# A minibinder against an archaeal molybdopterin synthase catalytic subunit

The binder covers a mixed surface on the catalytic subunit of an archaeal molybdopterin synthase. Strands expose a phenylalanine, a tryptophan and a histidine, neighbouring loops add a tyrosine and small nonpolar residues, and helices supply a polar, charged border. The 94-residue binder meets this surface with its first two helices.

Target sequence: MGDVPHAGVYEKDSLDLRKVFSQVLDFVSDGRTGAVAFFVGVVKSSGSAGKDVEVLEMESYVEHANQAIERICDEVVAEYGLNYAGVWHLVGRFGLGEAVVLVAVCGRGRKEVLAALPVIVERYKREPALFKKEVYIDGTHQWIEGA

Starting binder: SEEEARRQLRKQLEWLPEKAGTAEDLVYLFVRTLGFFSRPLPPLTLARIAREVIAGQPEIEMRVYPDPEDGSVRVVFSGLNENGEPFTYRVLLR

A model of the two together, with the target as the first chain:
């Protein structure tokens, strides 16, 4: 079993990013992949507004975000000659230290993989309809640009 | 297709009042959502759909200023924040 879930947006409790990570590693055991890189977005206490974050809330217009993620992955694969790329973004409520998103980039060698990773990360943060709300310890909140 | 994009935009905009929390938050989310749909939808179509949805939010005023020369549309949202102070957001749709 090595079926990697379709890249896209998932409710927090409907997808285990640790399992997806393992599934990608099984998938690339194909003899044609020589490098894999991952990015994981994690909730930290230092918020964008300079206040301490207690909860991160992620919302999405799921249909738009899934289409954008698919396009991003397809375009990055084509642009860098990769074997595979995926983005799995969770939505819901997250506490400090919780993982919110996993990105995977798989290619024949390290050159294209390491070149592609920052590109796919910047694109997934801007292009899909993802809405990030920081809830602070003092009870205030702020919607933050980007994912 | 343009028809599907119109349906998705309306559905998304109608969903936002449940998620916002304040009038200013709602305007911010409206502006971001209009940006996600600026292609393939024409600027006037974006503004019309937004006006239809915002009509359910009497605390928010929306004014639309089309430019007949280039087809762009400037939209101005205004209202009062949580402290009773006025806010204004301007967006250019093109």
């Amino acid at each position: 079993m090595g079926d990697v879930p379709h890249a896209g947006v998932y409710e927090k409790d409907s997808l285990d990013l640790r399992k997806v990570f393992s599934q990608v590693l099984d998938f690339v055991s194909d003899g044609r992949t020589g490098a894999v890189a991952f990015f994981v977005g994690v909730v930290k206490s230092s918020g964008s507004a300079g206040k301490d974050v207690e909860v991160l809330e992620m919302e999405s217009y799921v249909e738009h975000a899934n289409q954008a993620i698919e396009r991003i992955c397809d375009e990055v694969v084509a642009e860098y000659g990769l074997n595979y790329a995926g983005v799995w973004h969770l939505v819901g409520r997250f506490g400090l230290g919780e993982a919110v998103v996993l990105v995977a980039v798989c290619g024949r060698g390290r050159k294209e993989v390491l070149a592609a990773l920052p590109v796919i990360v910047e694109r997934y943060k801007r292009e899909p309809a993802l809405f990030k709300k920081e809830v602070y310890i003092d009870g205030t909140h702020q919607w933050i640009e980007g994912a | 297709s343009e028809e599907e994009a119109r349906r998705q935009l309306r559905k998304q905009l109608e969903w936002l009042p449940e998620k916002a929390g304040t009038a200013e938050d709602l305007v911010y989310l409206f502006v971001r959502t209009l940006g996600f749909f600026s292609r393939p939808l024409p600027p006037l179509t974006l503004a019309r759909i937004a006006r239809e949805v915002i009509a359910g939010q009497p605390e928010i005023e929306m004014r639309v200023y089309p430019d007949p020369e280039d087809g762009s549309v400037r939209v101005v949202f205004s209202g009062l924040n949580e402290n009773g102070e006025p806010f204004t957001y301007r967006v250019l749709l093109r």

Each trial alters the reference, meaning the best design so far, and is judged against it. All structures and binding effects here come from computation rather than measurement.

## 1. R32->H

R32, in the binder's second helix, lies against target F131 and hydrogen-bonds to the backbone of L130. Replacing it with histidine is predicted to be harmful. The variant has no reliably modelled pose, so its contacts cannot be read. Histidine may be too short to keep the hydrogen bond and too polar to compensate through packing.

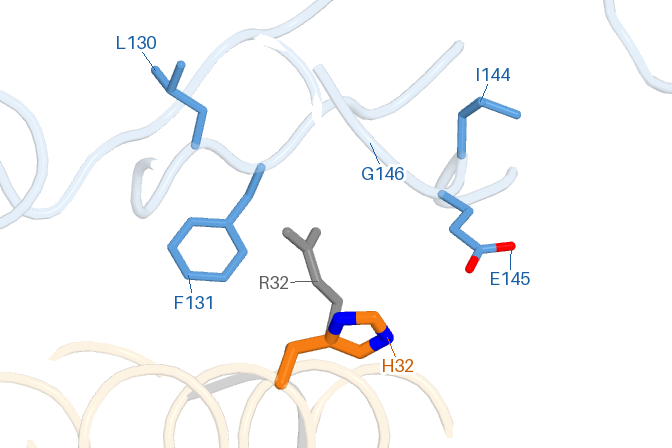
R32->H beside target L130, F131 and E145, with the old side chain in gray, the new one in orange and target residues in blue. Dashes in these pictures mark polar contacts in a single prediction; a bond that most other predictions lack is treated as absent in the text.

## 2. P40->E

Binder P40, further along helix 2, has no steady contact with the target. Glutamate here is predicted to be helpful, and the variant becomes the reference.

E40 only grazes target H64, but backbone hydrogen bonds appear elsewhere, from binder A20 to target W143 and from binder F36 to target H64. The benefit may be indirect: removing proline's constrained ring could let the helix settle differently.

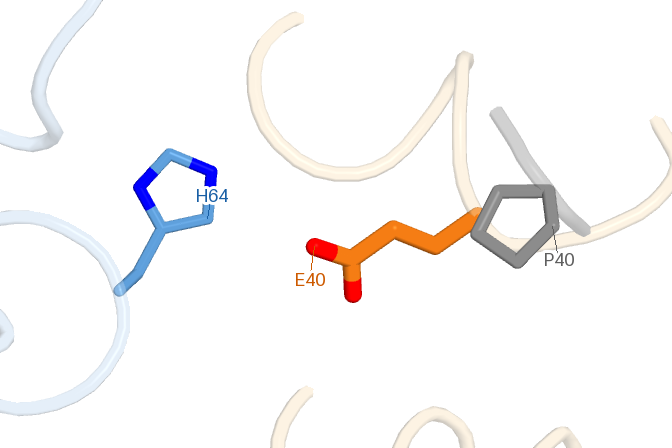
P40->E near target H64.

## 3. D25->M

In helix 2, binder D25 hydrogen-bonds to target H141 and rests against W143. The change to methionine is predicted to be very harmful, and no dependable pose emerges. Methionine is longer and lacks the carboxylate, so losing the polar link to H141 is a likely cause.

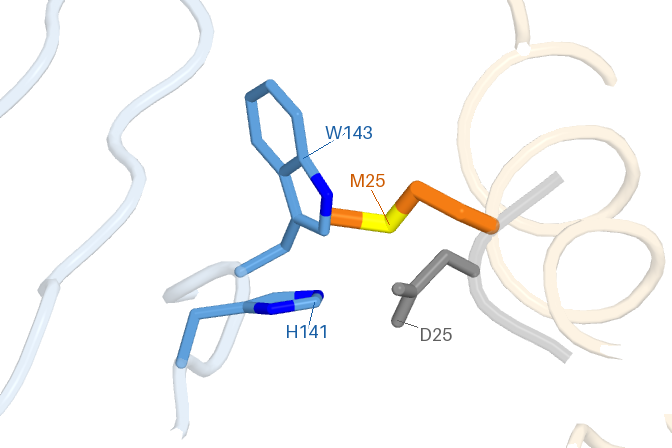
D25->M overlaid on the reference pose, with target H141 and W143.

## 4. R32->I

Isoleucine replaces the binder arginine that contacts target F131 and the L130 backbone. In this reference, the change is predicted to be harmful. The binder cannot be placed with confidence. Possibly the hydrogen bond is lost without enough nonpolar contact gained in these surroundings.

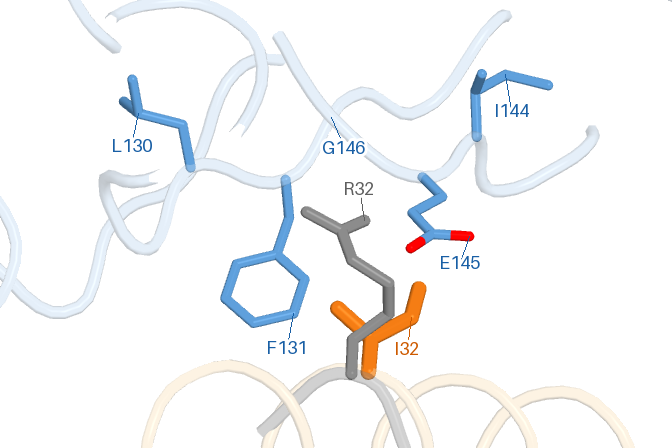
R32->I with target L130, F131, I144 and E145.

## 5. K11->A, Q12->V and Y28->Q

In binder helix 1, K11 has no steady partner and Q12 lies against target Y61. In helix 2, Y28 contacts target W143 and hydrogen-bonds to the backbone of I144 and E145. Together, the changes are predicted to be very helpful, and all three enter the reference.

A11 and V12 both meet target Y61, while Q28 keeps the W143 contact without the hydrogen bonds. Binder Q8 moves from target Y61 to H64, and binder R7 gains a salt bridge to target E63, although binder E4 also nears that like charge. The backbone bonds gained in trial 2 disappear. Small nonpolar side chains may seat helix 1 better on the tyrosine ring, but no single change can be given the credit.

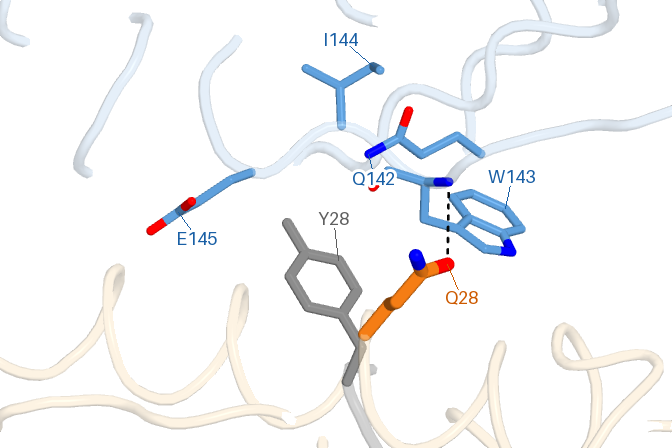
Y28->Q beside target W143, I144 and E145.

## 6. F36->Q

From helix 2, binder F36 covers target P128, A129, L130 and F131, where a loop runs into a strand. Glutamine is predicted to be very harmful. The variant lacks a trustworthy pose, plausibly because a flexible amide is a poor substitute for a broad ring on this nonpolar patch.

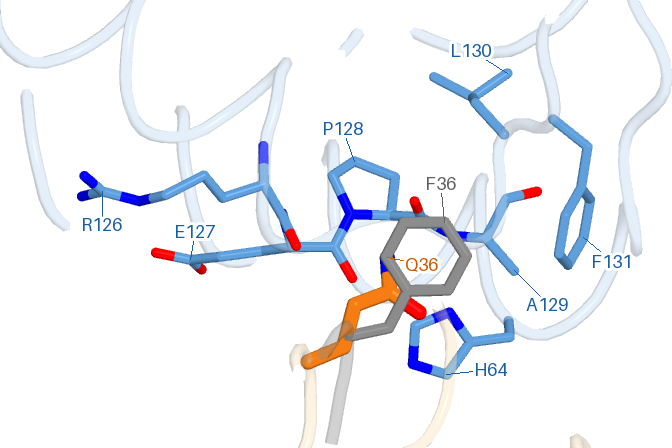
F36->Q overlaid on the reference pose, with target P128, A129, L130 and F131.

## 7. R7->H

Binder R7, early in helix 1, forms the salt bridge with target E63. Histidine is predicted to be harmless but brings no clear gain, so the reference keeps arginine.

H7 makes no steady contact. Binder E4 no longer sits close to target E63, and binder R32 loses a hydrogen bond to the target E145 backbone. The lost attraction and relieved repulsion at E63 may offset each other, or the salt bridge may simply contribute little.

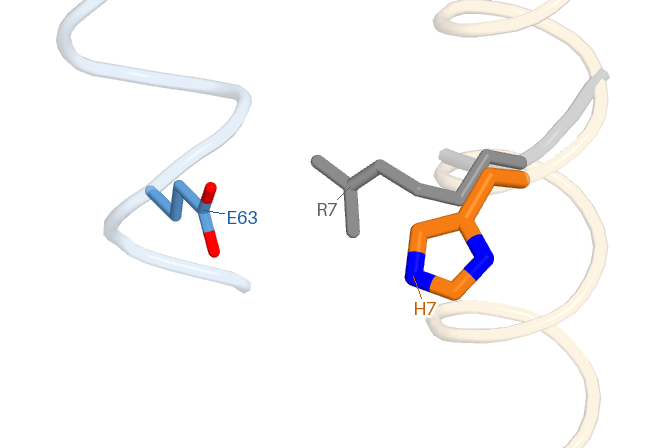
R7->H near target E63.

## 8. W15->D, L16->W and L29->M

These binder residues converge on target F131. In helix 1, W15 also touches target S60 and Y61, while L16 touches F131 alone; L29, in helix 2, also reaches target W143. The combination is predicted to be very harmful and leaves no reliable pose. A charge in place of W15 and extra bulk at 16 could each disrupt the nonpolar cluster, though their effects cannot be separated from that of M29.

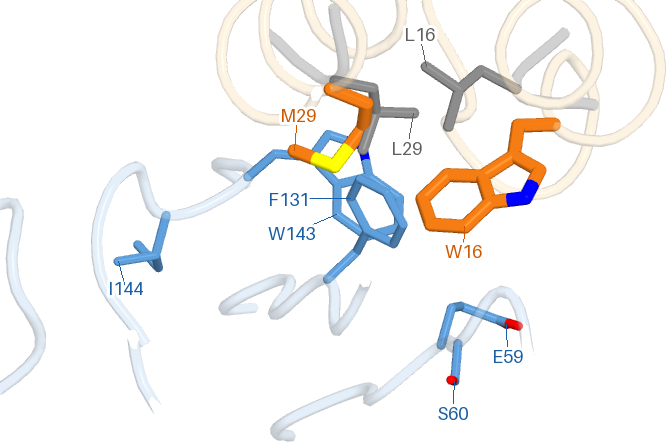
L16->W and L29->M overlaid on the reference pose, with target E59, F131 and W143.

## 9. R32->G, F36->A and F37->I

Binder R32 now lies against target F131, E145 and G146 and hydrogen-bonds to the backbones of K125 and E145. On the same helix, F36 covers target P128 through F131, and F37 meets target H64. Changing all three is predicted to be very harmful. No convincing complex is modelled. The smaller side chains probably strip away much of the packing surface, and glycine may also loosen the helix.

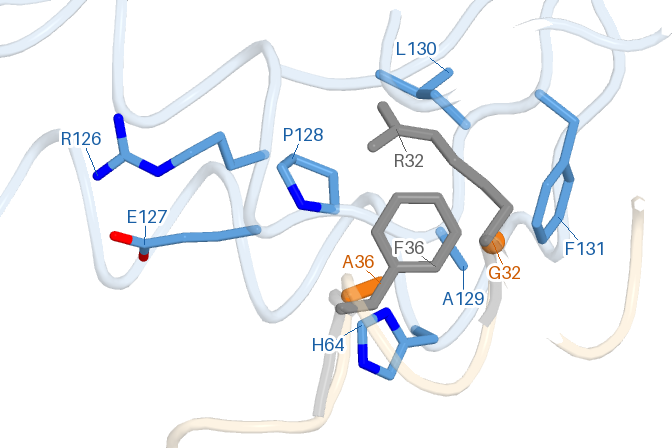
R32->G and F36->A with target H64 and the stretch from R126 to F131.

## 10. W15->M, R32->V and E40->Y

Binder W15 spans target S60, Y61 and F131. Binder R32 contacts target K125, F131, E145 and G146, and binder E40 now forms a salt bridge with target R71. This set is predicted to be very harmful.

M15 has no steady contact, V32 lies against target F131, I144 and E145, and Y40 only brushes target H64 and E127. Binder R7 and E4 part from target E63, and binder K19 stops packing against target E59. Since valine still packs, a loosening of helix 1 without its tryptophan is a plausible explanation, though the trial does not isolate it.

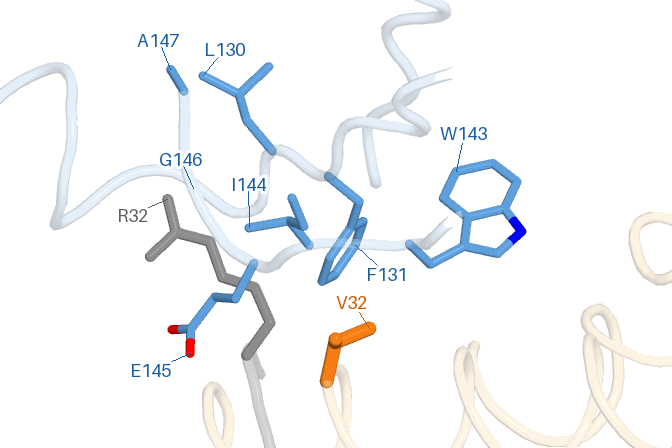
R32->V among target F131, W143, I144 and E145.

## 11. R7->I, D25->N and F37->Q

Binder R7 pairs with target E63, D25 bonds to target H141 and touches W143, and F37 rests on target H64. The joint change is predicted to be very harmful, with the pose too uncertain to interpret. Because trial 7 tolerates the loss of R7, suspicion falls more on removing the charge at 25 or the ring at 37.

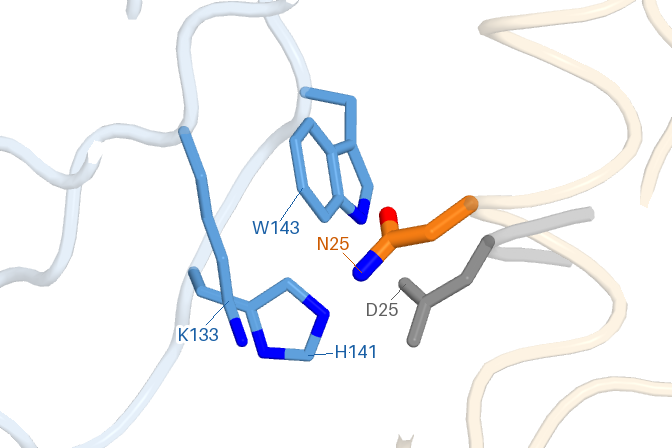
D25->N overlaid on the reference pose, with target K133, H141 and W143.

## 12. F36->K

Lysine takes the place of the binder ring that covers target P128 through F131. It is predicted to be very harmful, and the variant finds no dependable placement. As with glutamine, a flexible chain with a polar tip seems ill suited to this patch, and burying a charge would add to the cost.

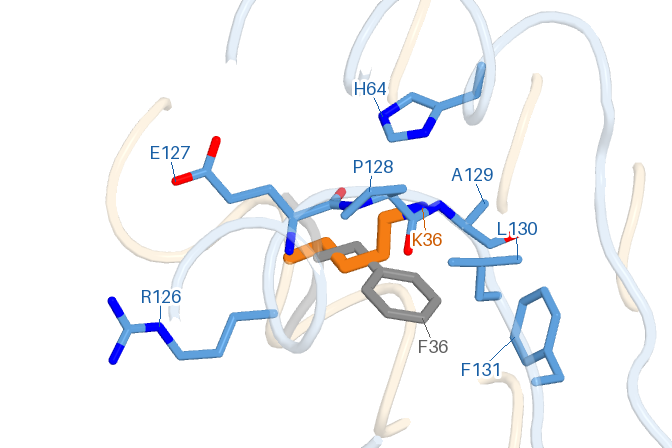
F36->K overlaid on the reference pose, with target H64 and R126 through F131.

## 13. R32->D

This change reverses the charge of binder R32, which touches target F131 and G146 and bonds to the K125 and E145 backbones. Aspartate is predicted to be very harmful. There is no reliable pose to inspect, but a short acidic side chain would probably cover F131 poorly and could repel E145.

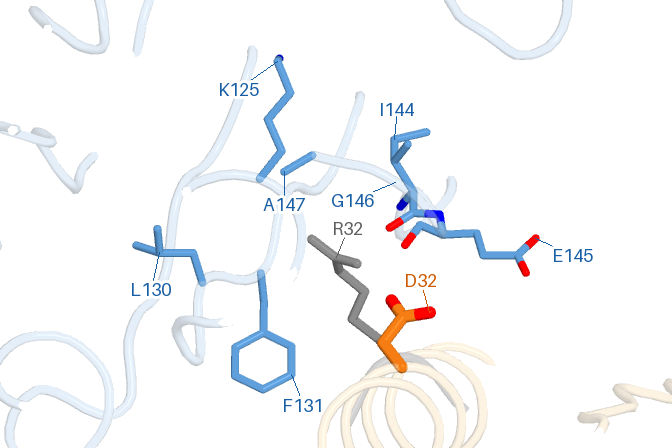
R32->D overlaid on the reference pose, with target K125, F131 and E145.

## 14. R32->I

The change from trial 4 is made in a binder that now carries A11, V12 and Q28. Here R32 lies along target F131, E145 and G146, with hydrogen bonds to the K125 and E145 backbones. Isoleucine is predicted to be helpful and joins the reference.

I32 nestles against target F131, W143, I144 and E145, and binder F36 gains contact with target E127. Nonpolar packing now appears to outweigh the lost hydrogen bonds. Only the changes of trial 5 separate the two isoleucine trials. Replacing Y28, one helical turn away, may have freed room near target I144 and E145, although a shift of helix 1 could also matter.

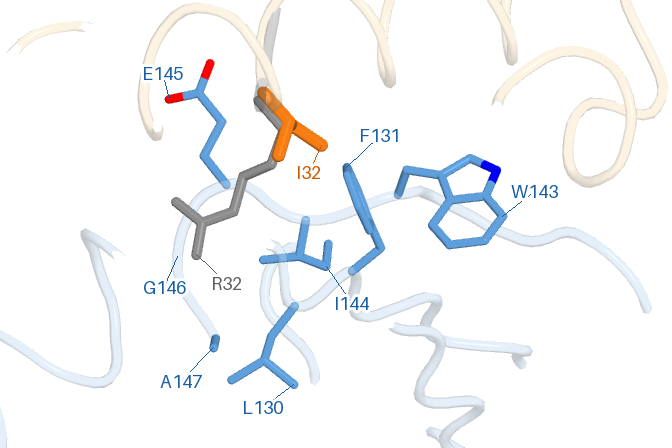
R32->I among target F131, W143, I144 and E145.

## 15. Q8->K, V12->W and F37->Y

Binder Q8 touches target H64 and hydrogen-bonds to Q67. Binder V12 meets target Y61 and F131, and F37 lies against target H64. The three changes together are predicted to be very harmful.

K8 makes only glancing contact with target Q67, as does Y37 with target H64. W12 reaches target Y61, A129 and F131, but binder F36 loses its own contact with F131, and binder R7 and E4 move away from target E63. The large tryptophan may crowd its neighbours out of position, while the reduced contacts at 8 and 37 may add to the loss.

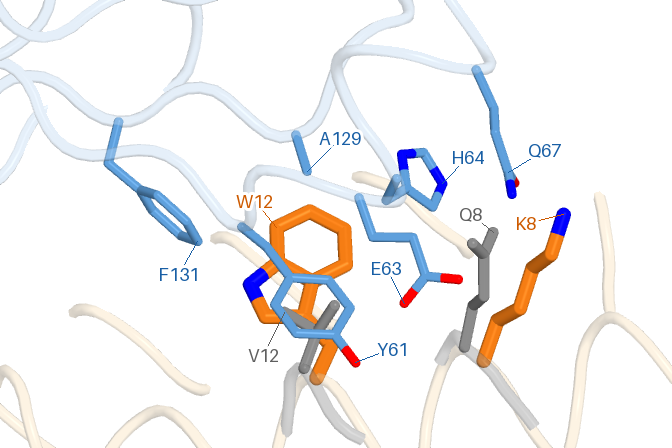
V12->W and Q8->K with target Y61, H64, Q67 and F131.

## The best design and what the target favors

The best design is that of trial 14, which carries K11->A, Q12->V, Y28->Q, R32->I and P40->E. It is predicted to be far better than the start, and its interface is modelled with confidence.

Final binder: SEEEARRQLRAVLEWLPEKAGTAEDLVQLFVITLGFFSRELPPLTLARIAREVIAGQPEIEMRVYPDPEDGSVRVVFSGLNENGEPFTYRVLLR

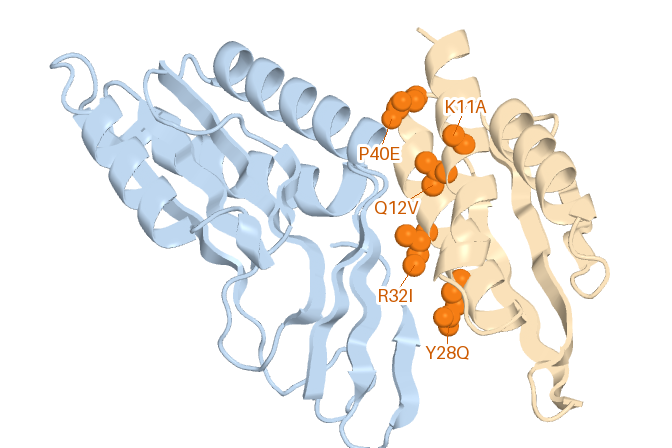
The final complex, with the target in pale blue, the binder in pale orange and side chains that differ from the start as orange spheres.

The predictions favor a closely fitted nonpolar core around target F131, flanked by Y61 and W143. Binder V12, W15, L16, L29, I32 and F36 all touch F131. The clearest single-change evidence supports phenylalanine at 36, over the target's P128 to F131 stretch, and aspartate at 25 as a polar anchor to target H141. Small nonpolar residues at binder positions 11 and 12, glutamine at 8 and 28, tryptophan at 15, leucine at 16 and 29, and phenylalanine at 37 are supported only by grouped changes.

At binder position 32 the preference depends on the neighbours: isoleucine is favored over arginine with A11, V12 and Q28 present, and disfavored without them. At the rim, glutamate is preferred to proline at 40, while the salt bridge from R7 appears dispensable. The predictions argue against glutamine or lysine at 36, methionine at 25, and aspartate or histidine at 32, and against combinations that hollow out the core or crowd it with larger rings.